# Binding a Methylococcaceae macro domain: a review of minibinder variants

The site on this macro domain-containing protein from Methylococcaceae posed a mixed chemical problem. Nonpolar side chains lay among glycine-containing loops with exposed backbone, and lysines and arginines stood nearby. A 92-residue minibinder had to cover the greasy surface without stranding polar groups away from water.

Target sequence: MIYKVEGDILLSKANAIVQGVGINDPMDKGLALALRNRYPEMCKDFNRWCHQHNTRPGEAWLWVGTNNIRIVNLIVQDAIDSHDYRLGKATLSNIKHALDALVSIILKEKITSIAIPKLATGSGDLDWDDVWPLIESCLMDIDIPVYVYSGYRPGQKAQEPGMA

Starting binder sequence: SISIEEFKEKIIEILQQYDPDEDLAYDVVAIVDKAVRIEEEAEDGDDGDDGDDGDDKLENIKEYVKEKLEELQDEYEGDGEESFEELFKALQ

The two are predicted to dock like this:
């Protein structure tokens, strides 16, 4: 069941938080920076994983922190300058592949609920009107609550139905 | 004058009204949060001001935020002219 909610995704009670990132993303802008500030080990582990795994756009990576925080990083942007870690634009194709990878992670890791931001509408430079239908079509049939954060309310907990 | 929390709420209100895609919102909130943390750490140290007065802290916060918003605006590639205009008005 997909629910559109408003609030601060960092305060979500969902079992996992989803974000969009790029190859070797320094996580120095937007939601990625907010998550890096709260969970600096995630950014370090992500960059190590990217180097060791030869990561490509369209993949997804689950990070589990020491406090049982779960963050699924969807790789939706390529690197355009490996020297400065600059990111290219996202594509709808990479988002679709990354969402399919997310579904696989949800099943394999038995994730019980997820919170998803407006993927790739910041540095990824896509329109939400193009991204939202992909999220809906890729996630409409999964058996867990999906909370789509469609209005940022810093510091406010969203209403997340279907969770205890 | 207004409290630091009222200032933050005003900034959030502007972002919600003028930044519907949230392109700027996370970055602006991070700038404001950092400005607040800088002033809170100065208060906890021995080199703070007279130990009170939200007006001095708020003016320091506004000055930091203004500087960082100018840097962000110079680098911003999106359609944010109205958002920045209203944010700068809130710093007056």
């Amino acid at each position: 069941m997909i629910y559109k909610v408003e609030g601060d995704i960092l305060l979500s009670k969902a079992n996992a938080i989803v974000q969009g990132v790029g190859i070797n993303d320094p996580m120095d802008k937007g939601l990625a920076l907010a998550l890096r500030n709260r969970y600096p080990e995630m950014c370090k582990d992500f960059n190590r994983w990217c180097h060791q795994h030869n990561t490509r756009p369209g993949e997804a990576w689950l990070w589990v922190g020491t406090n049982n925080i779960r963050i699924v990083n969807l790789i939706v942007q390529d690197a355009i300058d490996s020297h400065d870690y600059r990111l290219g634009k996202a594509t709808l194709s990479n988002i679709k592949h990354a969402l399919d990878a997310l579904v696989s992670i949800i099943l394999k890791e038995k994730i019980t609920s997820i919170a998803i931001p407006k993927l790739a509408t910041g540095s990824g430079d896509l329109d939400w009107d193009d991204v939202w239908p992909l999220i809906e079509s890729c996630l409409m049939d999964i058996d867990i609550p999906v909370y789509v954060y469609s209005g940022y309310r810093p510091g406010q907990k969203a209403q997340e139905p279907g969770m205890a | 004058s207004i409290s630091i929390e009222e200032f933050k709420e005003k900034i959030i209100e502007i972002l919600q009204q003028y930044d519907p895609d949230e392109d700027l919102a996370y970055d602006v909130v991070a700038i404001v949060d950092k400005a607040v943390r800088i002033e809170e750490e100065a208060e906890d140290g021995d080199d703070g001001d007279d130990g009170d007065d939200g007006d001095d802290k708020l003016e320091n916060i506004k000055e930091y935020v203004k500087e960082k918003l100018e840097e962000l605006q110079d680098e911003y590639e999106g359609d944010g002219e109205e958002s920045f205009e209203e944010l700068f008005k809130a710093l007056q």

All structures and outcomes here came from computational prediction, and none was measured at the bench. Each variant was compared with the reference, meaning the best design up to that point. Replacements always refer to the binder.

## 1. Positions 26, 27, 30 and 77

This variant combined p.Tyr26Leu, p.Asp27Lys, p.Ala30Pro and p.Glu77Gln. In the binder's second helix, Tyr26 had rested against target Gly30, Leu31 and Tyr152, and Asp27 had hydrogen-bonded to the Gly30 backbone. Ala30 and the loop residue Glu77 had no lasting partners.

The variant showed sharply reduced predicted binding and was set aside. It could not be placed reliably on the target. Proline may have distorted the helix, although losing the aromatic ring or reversing a charge could also have contributed.

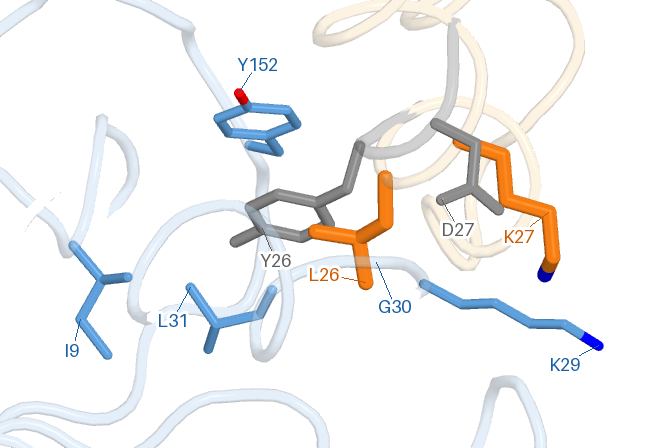
Replacements p.Tyr26Leu and p.Asp27Lys are laid onto the reference pose near target Gly30, Leu31 and Tyr152, with old side chains gray, new ones orange and target residues blue. Each close-up shows one of several predicted models, with close polar atoms joined by dashes; the text follows the consensus of the predictions, so the two can differ.

## 2. Position 27

The lone replacement p.Asp27Thr altered the second-helix residue that hydrogen-bonded to the backbone of target Gly30.

The modeled complex suggested much tighter binding, and this variant became the reference. Threonine kept the hydrogen bond. Binder Glu22, Tyr26 and Ala30 gained contact with target Gly151, Ile9 and Leu33, respectively, while binder Gln16 lost its bond to the target Tyr152 backbone. A small neutral side chain probably cost less to withdraw from water than a carboxylate, letting the helix settle against the loop.

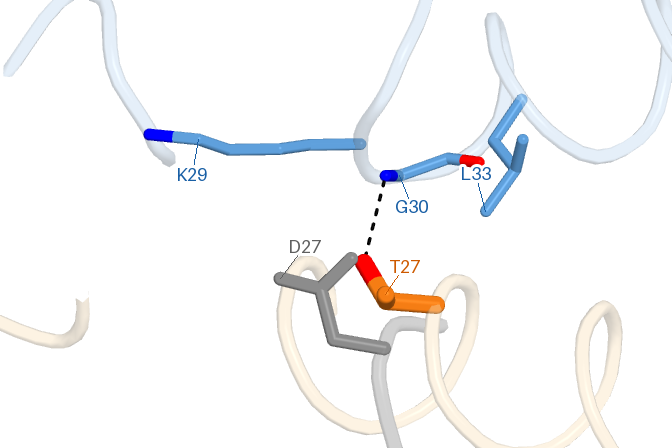
Replacement p.Asp27Thr is shown with target Lys29, Gly30 and Leu33.

## 3. Position 12

In the first helix, p.Ile12Lys replaced a branched hydrocarbon that leaned on target Pro154.

The replacement likely left complex formation unaffected, so the reference stood. Lysine still touched Pro154, presumably through its methylene groups, with its charge in water. Elsewhere, binder Asp23 gained a hydrogen bond to the target Ser123 backbone, and binder Glu22 left target Gly151.

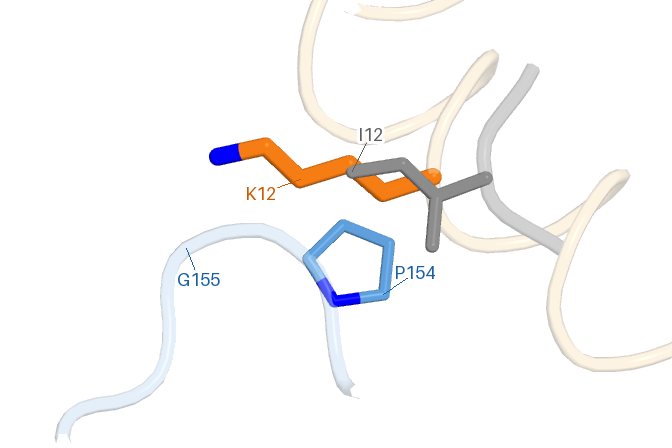
Replacement p.Ile12Lys is shown with target Pro154 and Gly155.

## 4. Positions 21, 22, 37 and 75

Here p.Asp21His, p.Glu22Arg, p.Arg37Val and p.Glu75Ala came together. Glu22 had contacted target Gly151 and Tyr152, hydrogen-bonding to the latter's backbone. Arg37 had grazed target Asn37 and Arg38, Glu75 had grazed target Lys29, and Asp21 had no regular partner.

The predicted interaction lost a great deal of strength, and the variant was dropped. Arg22 and Val37 were disengaged, while His21 brushed target Lys118 and Ala75 still brushed Lys29. Binder Asp23 gained contact with target Gly30 and the Ser123 backbone. Repulsion between Arg22 and Lys118 was a plausible cause, but was not isolated.

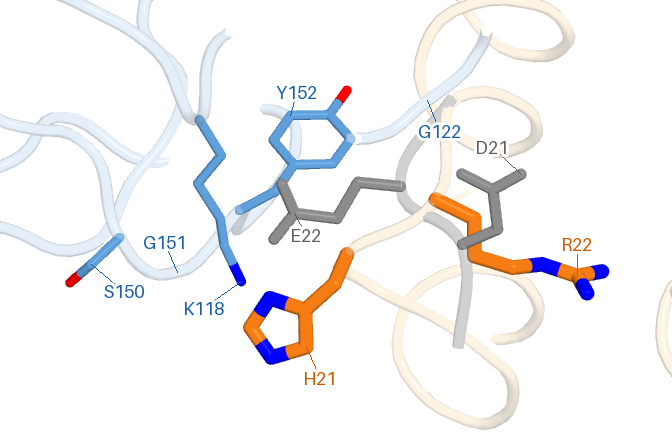
Replacements p.Glu22Arg and p.Asp21His are shown with target Lys118, Gly151 and Tyr152.

## 5. Positions 16, 23, 33 and 34

This variant carried p.Gln16Met, p.Asp23Glu, p.Asp33Glu and p.Lys34Glu. Gln16 had only skimmed target Arg153 and Pro154. Asp23 had touched target Gly122, Lys34 had touched target Asn37, and Asp33 had no consistent contact.

The variant showed improved predicted binding, and all four replacements entered the reference. Met16 lay against Arg153 and Pro154. Glu23 reached target Lys29, Gly122 and Ser123, hydrogen-bonding to the Ser123 backbone. Glu33 formed a salt bridge with target Arg38, and Glu34 stayed on Asn37. Binder Glu22 traded target Gly151 for Lys118. Longer acids and a flexible nonpolar chain plausibly suited these basic and nonpolar neighbors, but no single replacement could be credited.

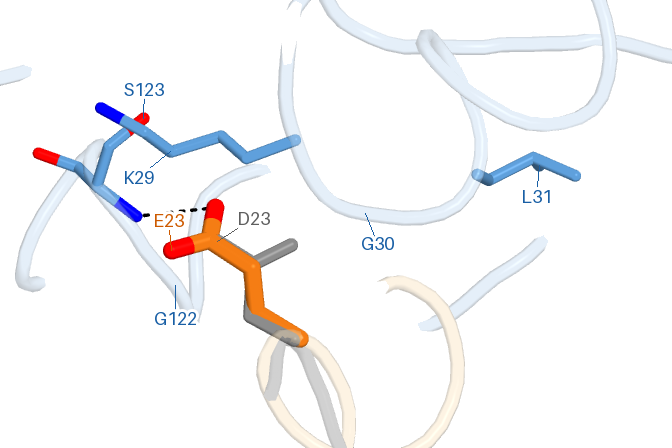
Replacement p.Asp23Glu is shown with target Lys29, Gly122 and Ser123.

## 6. Positions 22, 23, 26 and 34

The replacements were p.Glu22Leu, p.Glu23Asn, p.Tyr26Trp and p.Glu34Met. Glu22 had engaged target Lys118 and Tyr152, Glu23 the Lys29, Gly122 and Ser123 patch, and Glu34 target Asn37. Tyr26 had sat among target Ile9, Gly30, Leu31 and Tyr152.

The modeled complex suggested much looser binding, leaving the reference in place. Trp26 added target Leu10 and Ala34 to its neighbors, Met34 retained Asn37, and binder Ala30 and Arg37 gained hydrogen bonds to that asparagine. However, Leu22 kept only its nonpolar contact with Tyr152, and Asn23 disengaged. Removing the acids, or wedging in a larger ring, may have outweighed the added contacts.

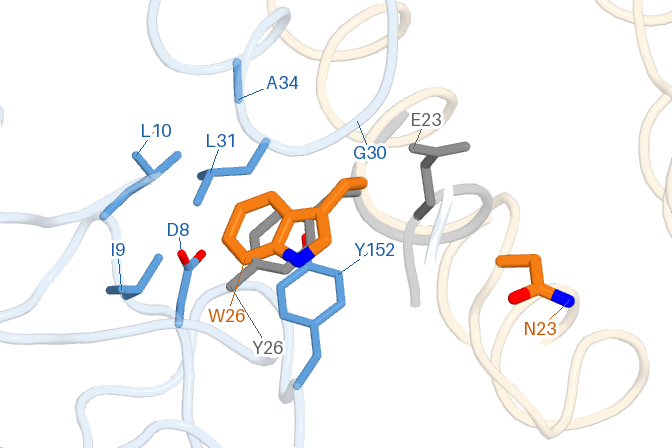
Replacements p.Tyr26Trp and p.Glu23Asn are shown with target Ile9, Leu10, Leu31, Ala34 and Tyr152.

## 7. Positions 22, 25, 29 and 75

This variant joined p.Glu22Thr, p.Ala25Val, p.Val29Ile and p.Glu75Gln. Glu22, Ala25 and Val29 had all met target Tyr152, with Glu22 also reaching Lys118 and Val29 reaching Pro154. Glu75, in the third helix, had been free.

The set likely disfavored complex formation and was not kept. Thr22 touched Tyr152 but lost the hydrogen bond and Lys118. Val25 and Ile29 found no new partners, Gln75 grazed target Lys29, and the binder Ala30 backbone bonded to target Asn37. Extra bulk around Tyr152 may have crowded the fit, though the contacts did not establish this.

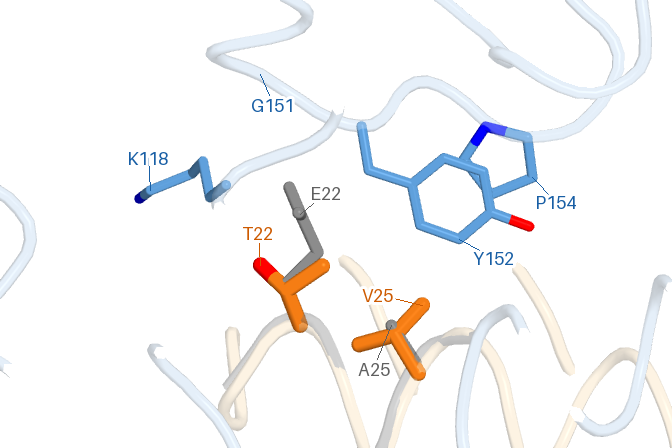
Replacements p.Glu22Thr and p.Ala25Val are shown with target Lys118, Tyr152 and Pro154.

## 8. Position 30

The replacement p.Ala30Gly removed a methyl group that nestled against Leu33 and Ala34 in a target helix.

The predicted interaction lost strength, and alanine was retained. The new glycine made a backbone hydrogen bond to target Asn37 but gave up the nonpolar contacts, and binder Glu22 lost target Lys118. The methyl probably both filled a small space and steadied the binder's helix.

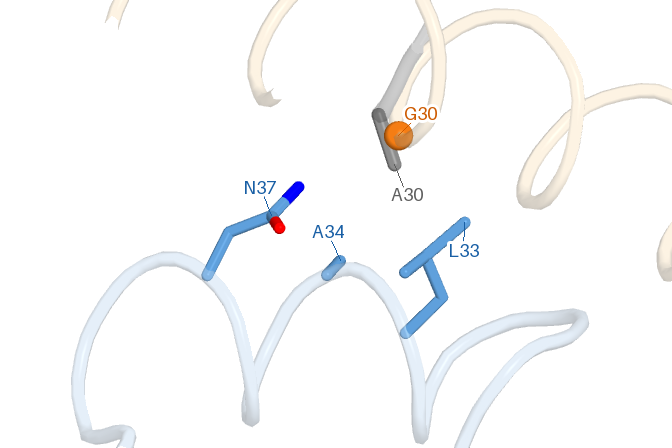
Replacement p.Ala30Gly is shown with target Leu33, Ala34 and Asn37.

## 9. Position 22

The replacement p.Glu22Asp shortened the acid that touched target Lys118 and hydrogen-bonded to the target Tyr152 backbone.

The variant showed essentially unchanged predicted binding and did not displace the reference. Asp22 only brushed those residues and lacked the hydrogen bond, which suggested that the bond contributed little on balance.

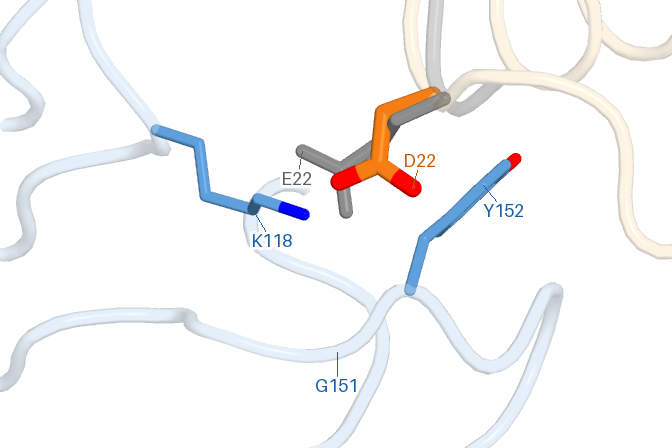
Replacement p.Glu22Asp is shown with target Lys118, Gly151 and Tyr152.

## 10. Position 22

With p.Glu22Val, a short nonpolar branch took the place of the glutamate beside target Lys118 and Tyr152.

The modeled complex suggested no real change in binding, and the reference stood. Val22 lightly touched target Thr121 and Tyr152, while binder Tyr26 gained a hydrogen bond to the target Ile9 backbone. Either the charge mattered little or this new bond offset its loss.

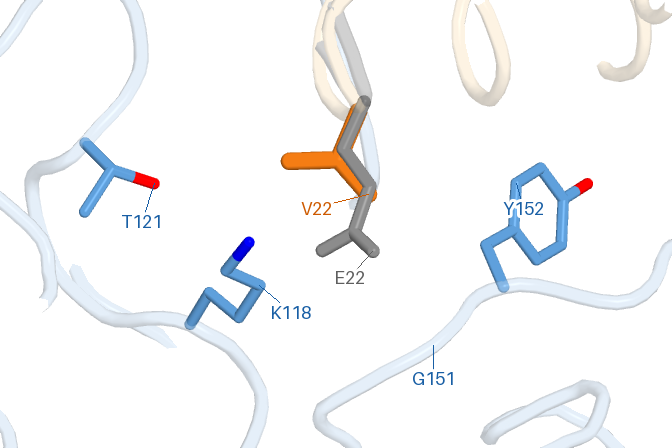
Replacement p.Glu22Val is shown with target Lys118, Thr121 and Tyr152.

## 11. Positions 27, 30, 34 and 37

This variant combined p.Thr27Trp, p.Ala30Met, p.Glu34Leu and p.Arg37Asp. Thr27 had bonded to the target Gly30 backbone, Ala30 had met target Leu33 and Ala34, and Glu34 had met target Asn37. Arg37 had no stable partner.

The combination likely disfavored complex formation strongly and was discarded. No dependable bound arrangement emerged. Large side chains at 27 and 30, where the partners approached closely, may have held the helix away.

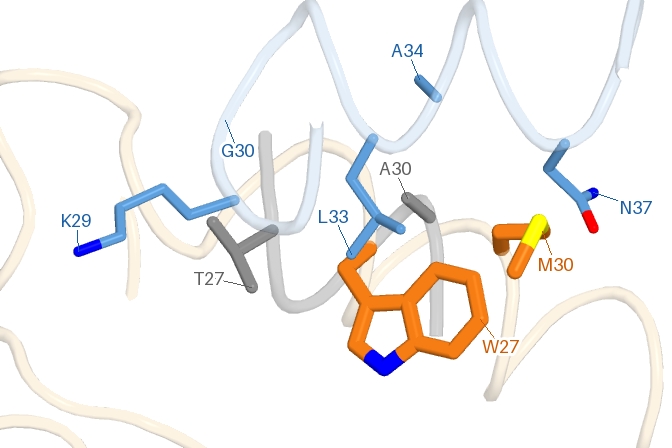
Replacements p.Ala30Met and p.Thr27Trp are shown with target Gly30, Leu33 and Ala34.

## 12. Position 12

The replacement p.Ile12Lys was made again, now in the reference containing Met16, where Ile12 still touched target Pro154.

The predicted interaction kept about the same strength, and isoleucine stayed. Lys12 preserved the proline contact, while binder Glu23 lost some contact with target Ser123. Again, a stretch of hydrocarbon appeared sufficient here.

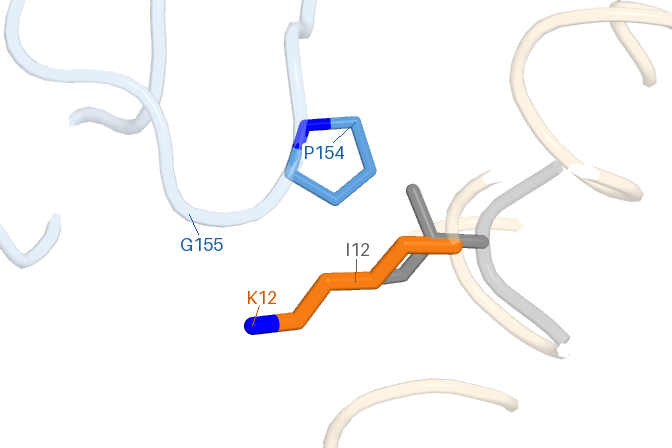
Replacement p.Ile12Lys is shown with target Pro154 and Gly155.

## 13. Positions 12, 26, 33 and 75

The replacements were p.Ile12Phe, p.Tyr26Arg, p.Glu33Ala and p.Glu75Asp. Ile12 had touched target Pro154, Tyr26 had occupied the patch around target Ile9 and Leu31, and Glu33 had paired with target Arg38. Glu75 had been free.

The variant showed reduced predicted binding and was not adopted. Phe12 kept Pro154, and Asp75 remained free. Arg26 retained target Gly30, Leu31 and Tyr152 but lost Ile9. The salt bridge disappeared, as did the contact between binder Glu22 and target Lys118. Either a charge in the nonpolar patch or the missing ion pair could have explained the decline.

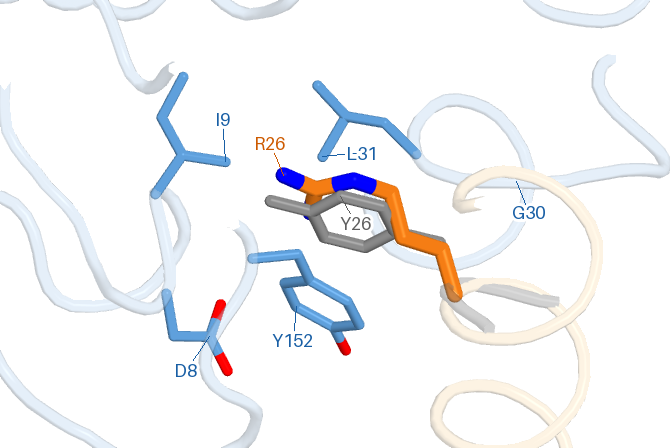
Replacement p.Tyr26Arg is shown with target Ile9, Gly30, Leu31 and Tyr152.

## 14. Position 40

The replacement p.Glu40Gln neutralized a second-helix residue with no persistent target contact.

The modeled complex suggested that binding did not change appreciably, so the reference stood. Gln40 was equally detached, probably too distant for its charge to matter.

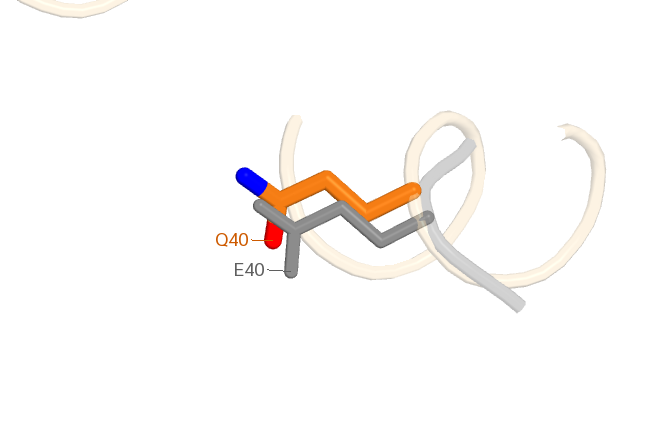
Replacement p.Glu40Gln is shown with no target residue near enough to draw.

## 15. Positions 16, 22, 33 and 75

This variant carried p.Met16Lys, p.Glu22Thr, p.Glu33Lys and p.Glu75Asp. Met16 had covered target Arg153 and Pro154, Glu22 had engaged target Lys118 and Tyr152, and Glu33 had paired with target Arg38. Glu75 had no partner.

The set likely disfavored complex formation and was dropped. Lys16 disengaged, Thr22 merely skimmed Lys118, and Asp75 stayed free. Lys33 found a salt bridge with target Asp8 but sat close to Arg38. Placing lysines near two target arginines may have cost more than the new ion pair returned.

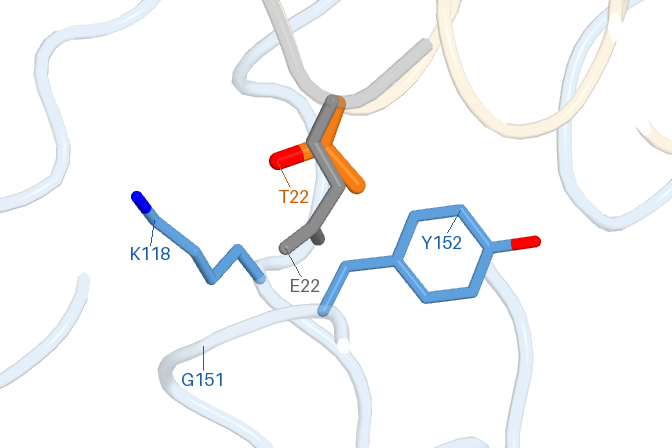
Replacement p.Glu22Thr is shown with target Lys118, Gly151 and Tyr152.

## 16. Position 22

The replacement p.Glu22Gln put a similarly sized amide in place of the acid contacting target Lys118 and Tyr152.

The predicted interaction roughly kept its strength, and glutamate stayed. Gln22 retained Tyr152 but lost the backbone hydrogen bond and Lys118. With the aspartate and valine results, this suggested a permissive position, and that the losses in variants 6, 7 and 15 may have arisen elsewhere.

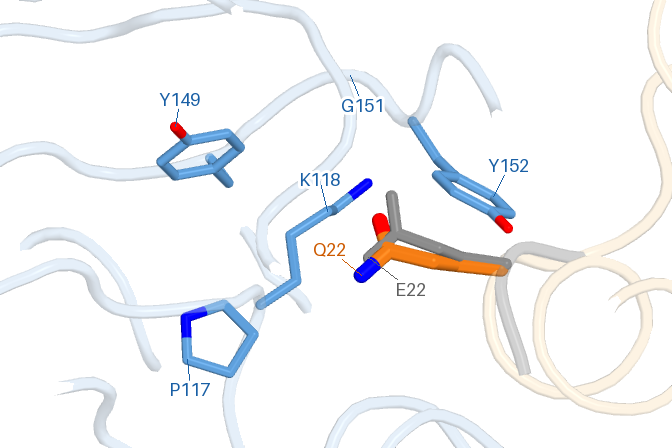
Replacement p.Glu22Gln is shown with target Lys118, Gly151 and Tyr152.

## 17. Positions 12, 26, 30 and 33

This variant joined p.Ile12Ala, p.Tyr26Arg, p.Ala30Lys and p.Glu33Ala. The original residues had contacted, in order, target Pro154, the patch around Ile9 and Leu31, the Leu33 and Ala34 pair, and Arg38.

The variant showed greatly reduced predicted binding and was rejected. Its position on the target could not be modeled with confidence. Variant 13 had still docked with Arg26 and Ala33, so a bulky Lys30 or a truncated residue 12 probably deepened the loss.

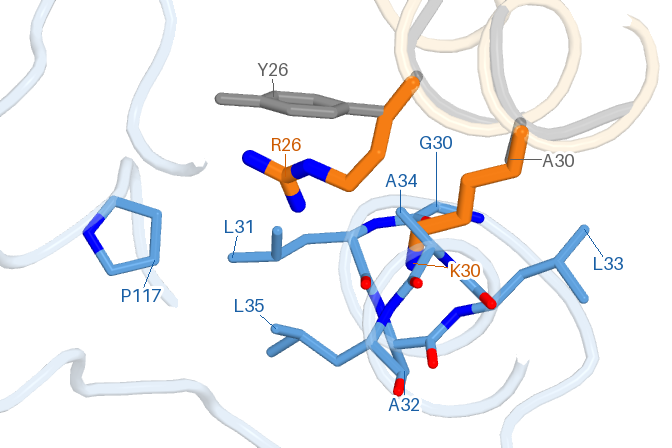
Replacements p.Tyr26Arg and p.Ala30Lys are laid onto the reference pose near target Gly30, Leu31, Leu33 and Ala34.

## What the predictions favored

The best design was variant 5, carrying p.Gln16Met, p.Asp23Glu, p.Asp27Thr, p.Asp33Glu and p.Lys34Glu. Its interface was modeled confidently, and its predicted binding far exceeded that of the starting design.

Final binder sequence: SISIEEFKEKIIEILMQYDPDEELAYTVVAIVEEAVRIEEEAEDGDDGDDGDDGDDKLENIKEYVKEKLEELQDEYEGDGEESFEELFKALQ

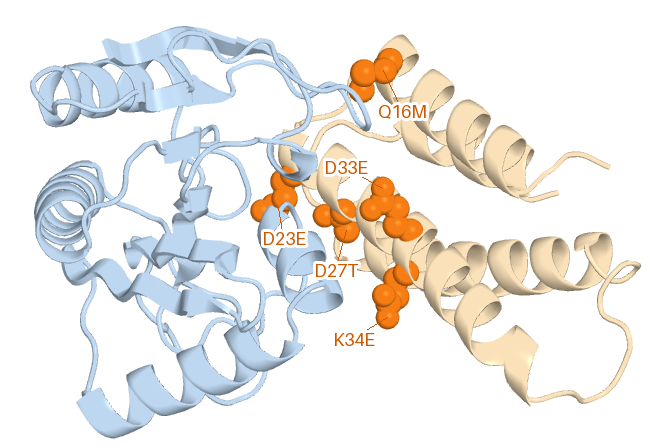
The final complex is shown with the target pale blue, the binder pale orange and side chains that differ from the start as orange spheres.

The predictions favored a close-fitting second helix. Single replacements gave the clearest evidence: threonine over aspartate at binder position 27, against the target Gly30 backbone, and alanine over glycine at 30, against target Leu33 and Ala34. Binder Tyr26 spanned target Ile9, Leu31 and Tyr152, while small nonpolar residues at 25 and 29 also met Tyr152.

Around that core, the predictions favored methionine at 16 against target Arg153 and Pro154, and glutamates at 23, 33 and 34 near target Lys29, Arg38 and Asn37, although these were supported only as a group. Position 12 accepted isoleucine or lysine, position 22 accepted glutamate, aspartate, glutamine or valine, and position 40 tolerated losing its charge.

The predictions argued against glycine at 30. Less certainly, because the replacements came in combinations, they also argued against proline there, bulk at 27 or 30, replacing Tyr26, and positive charges facing the target's lysines and arginines.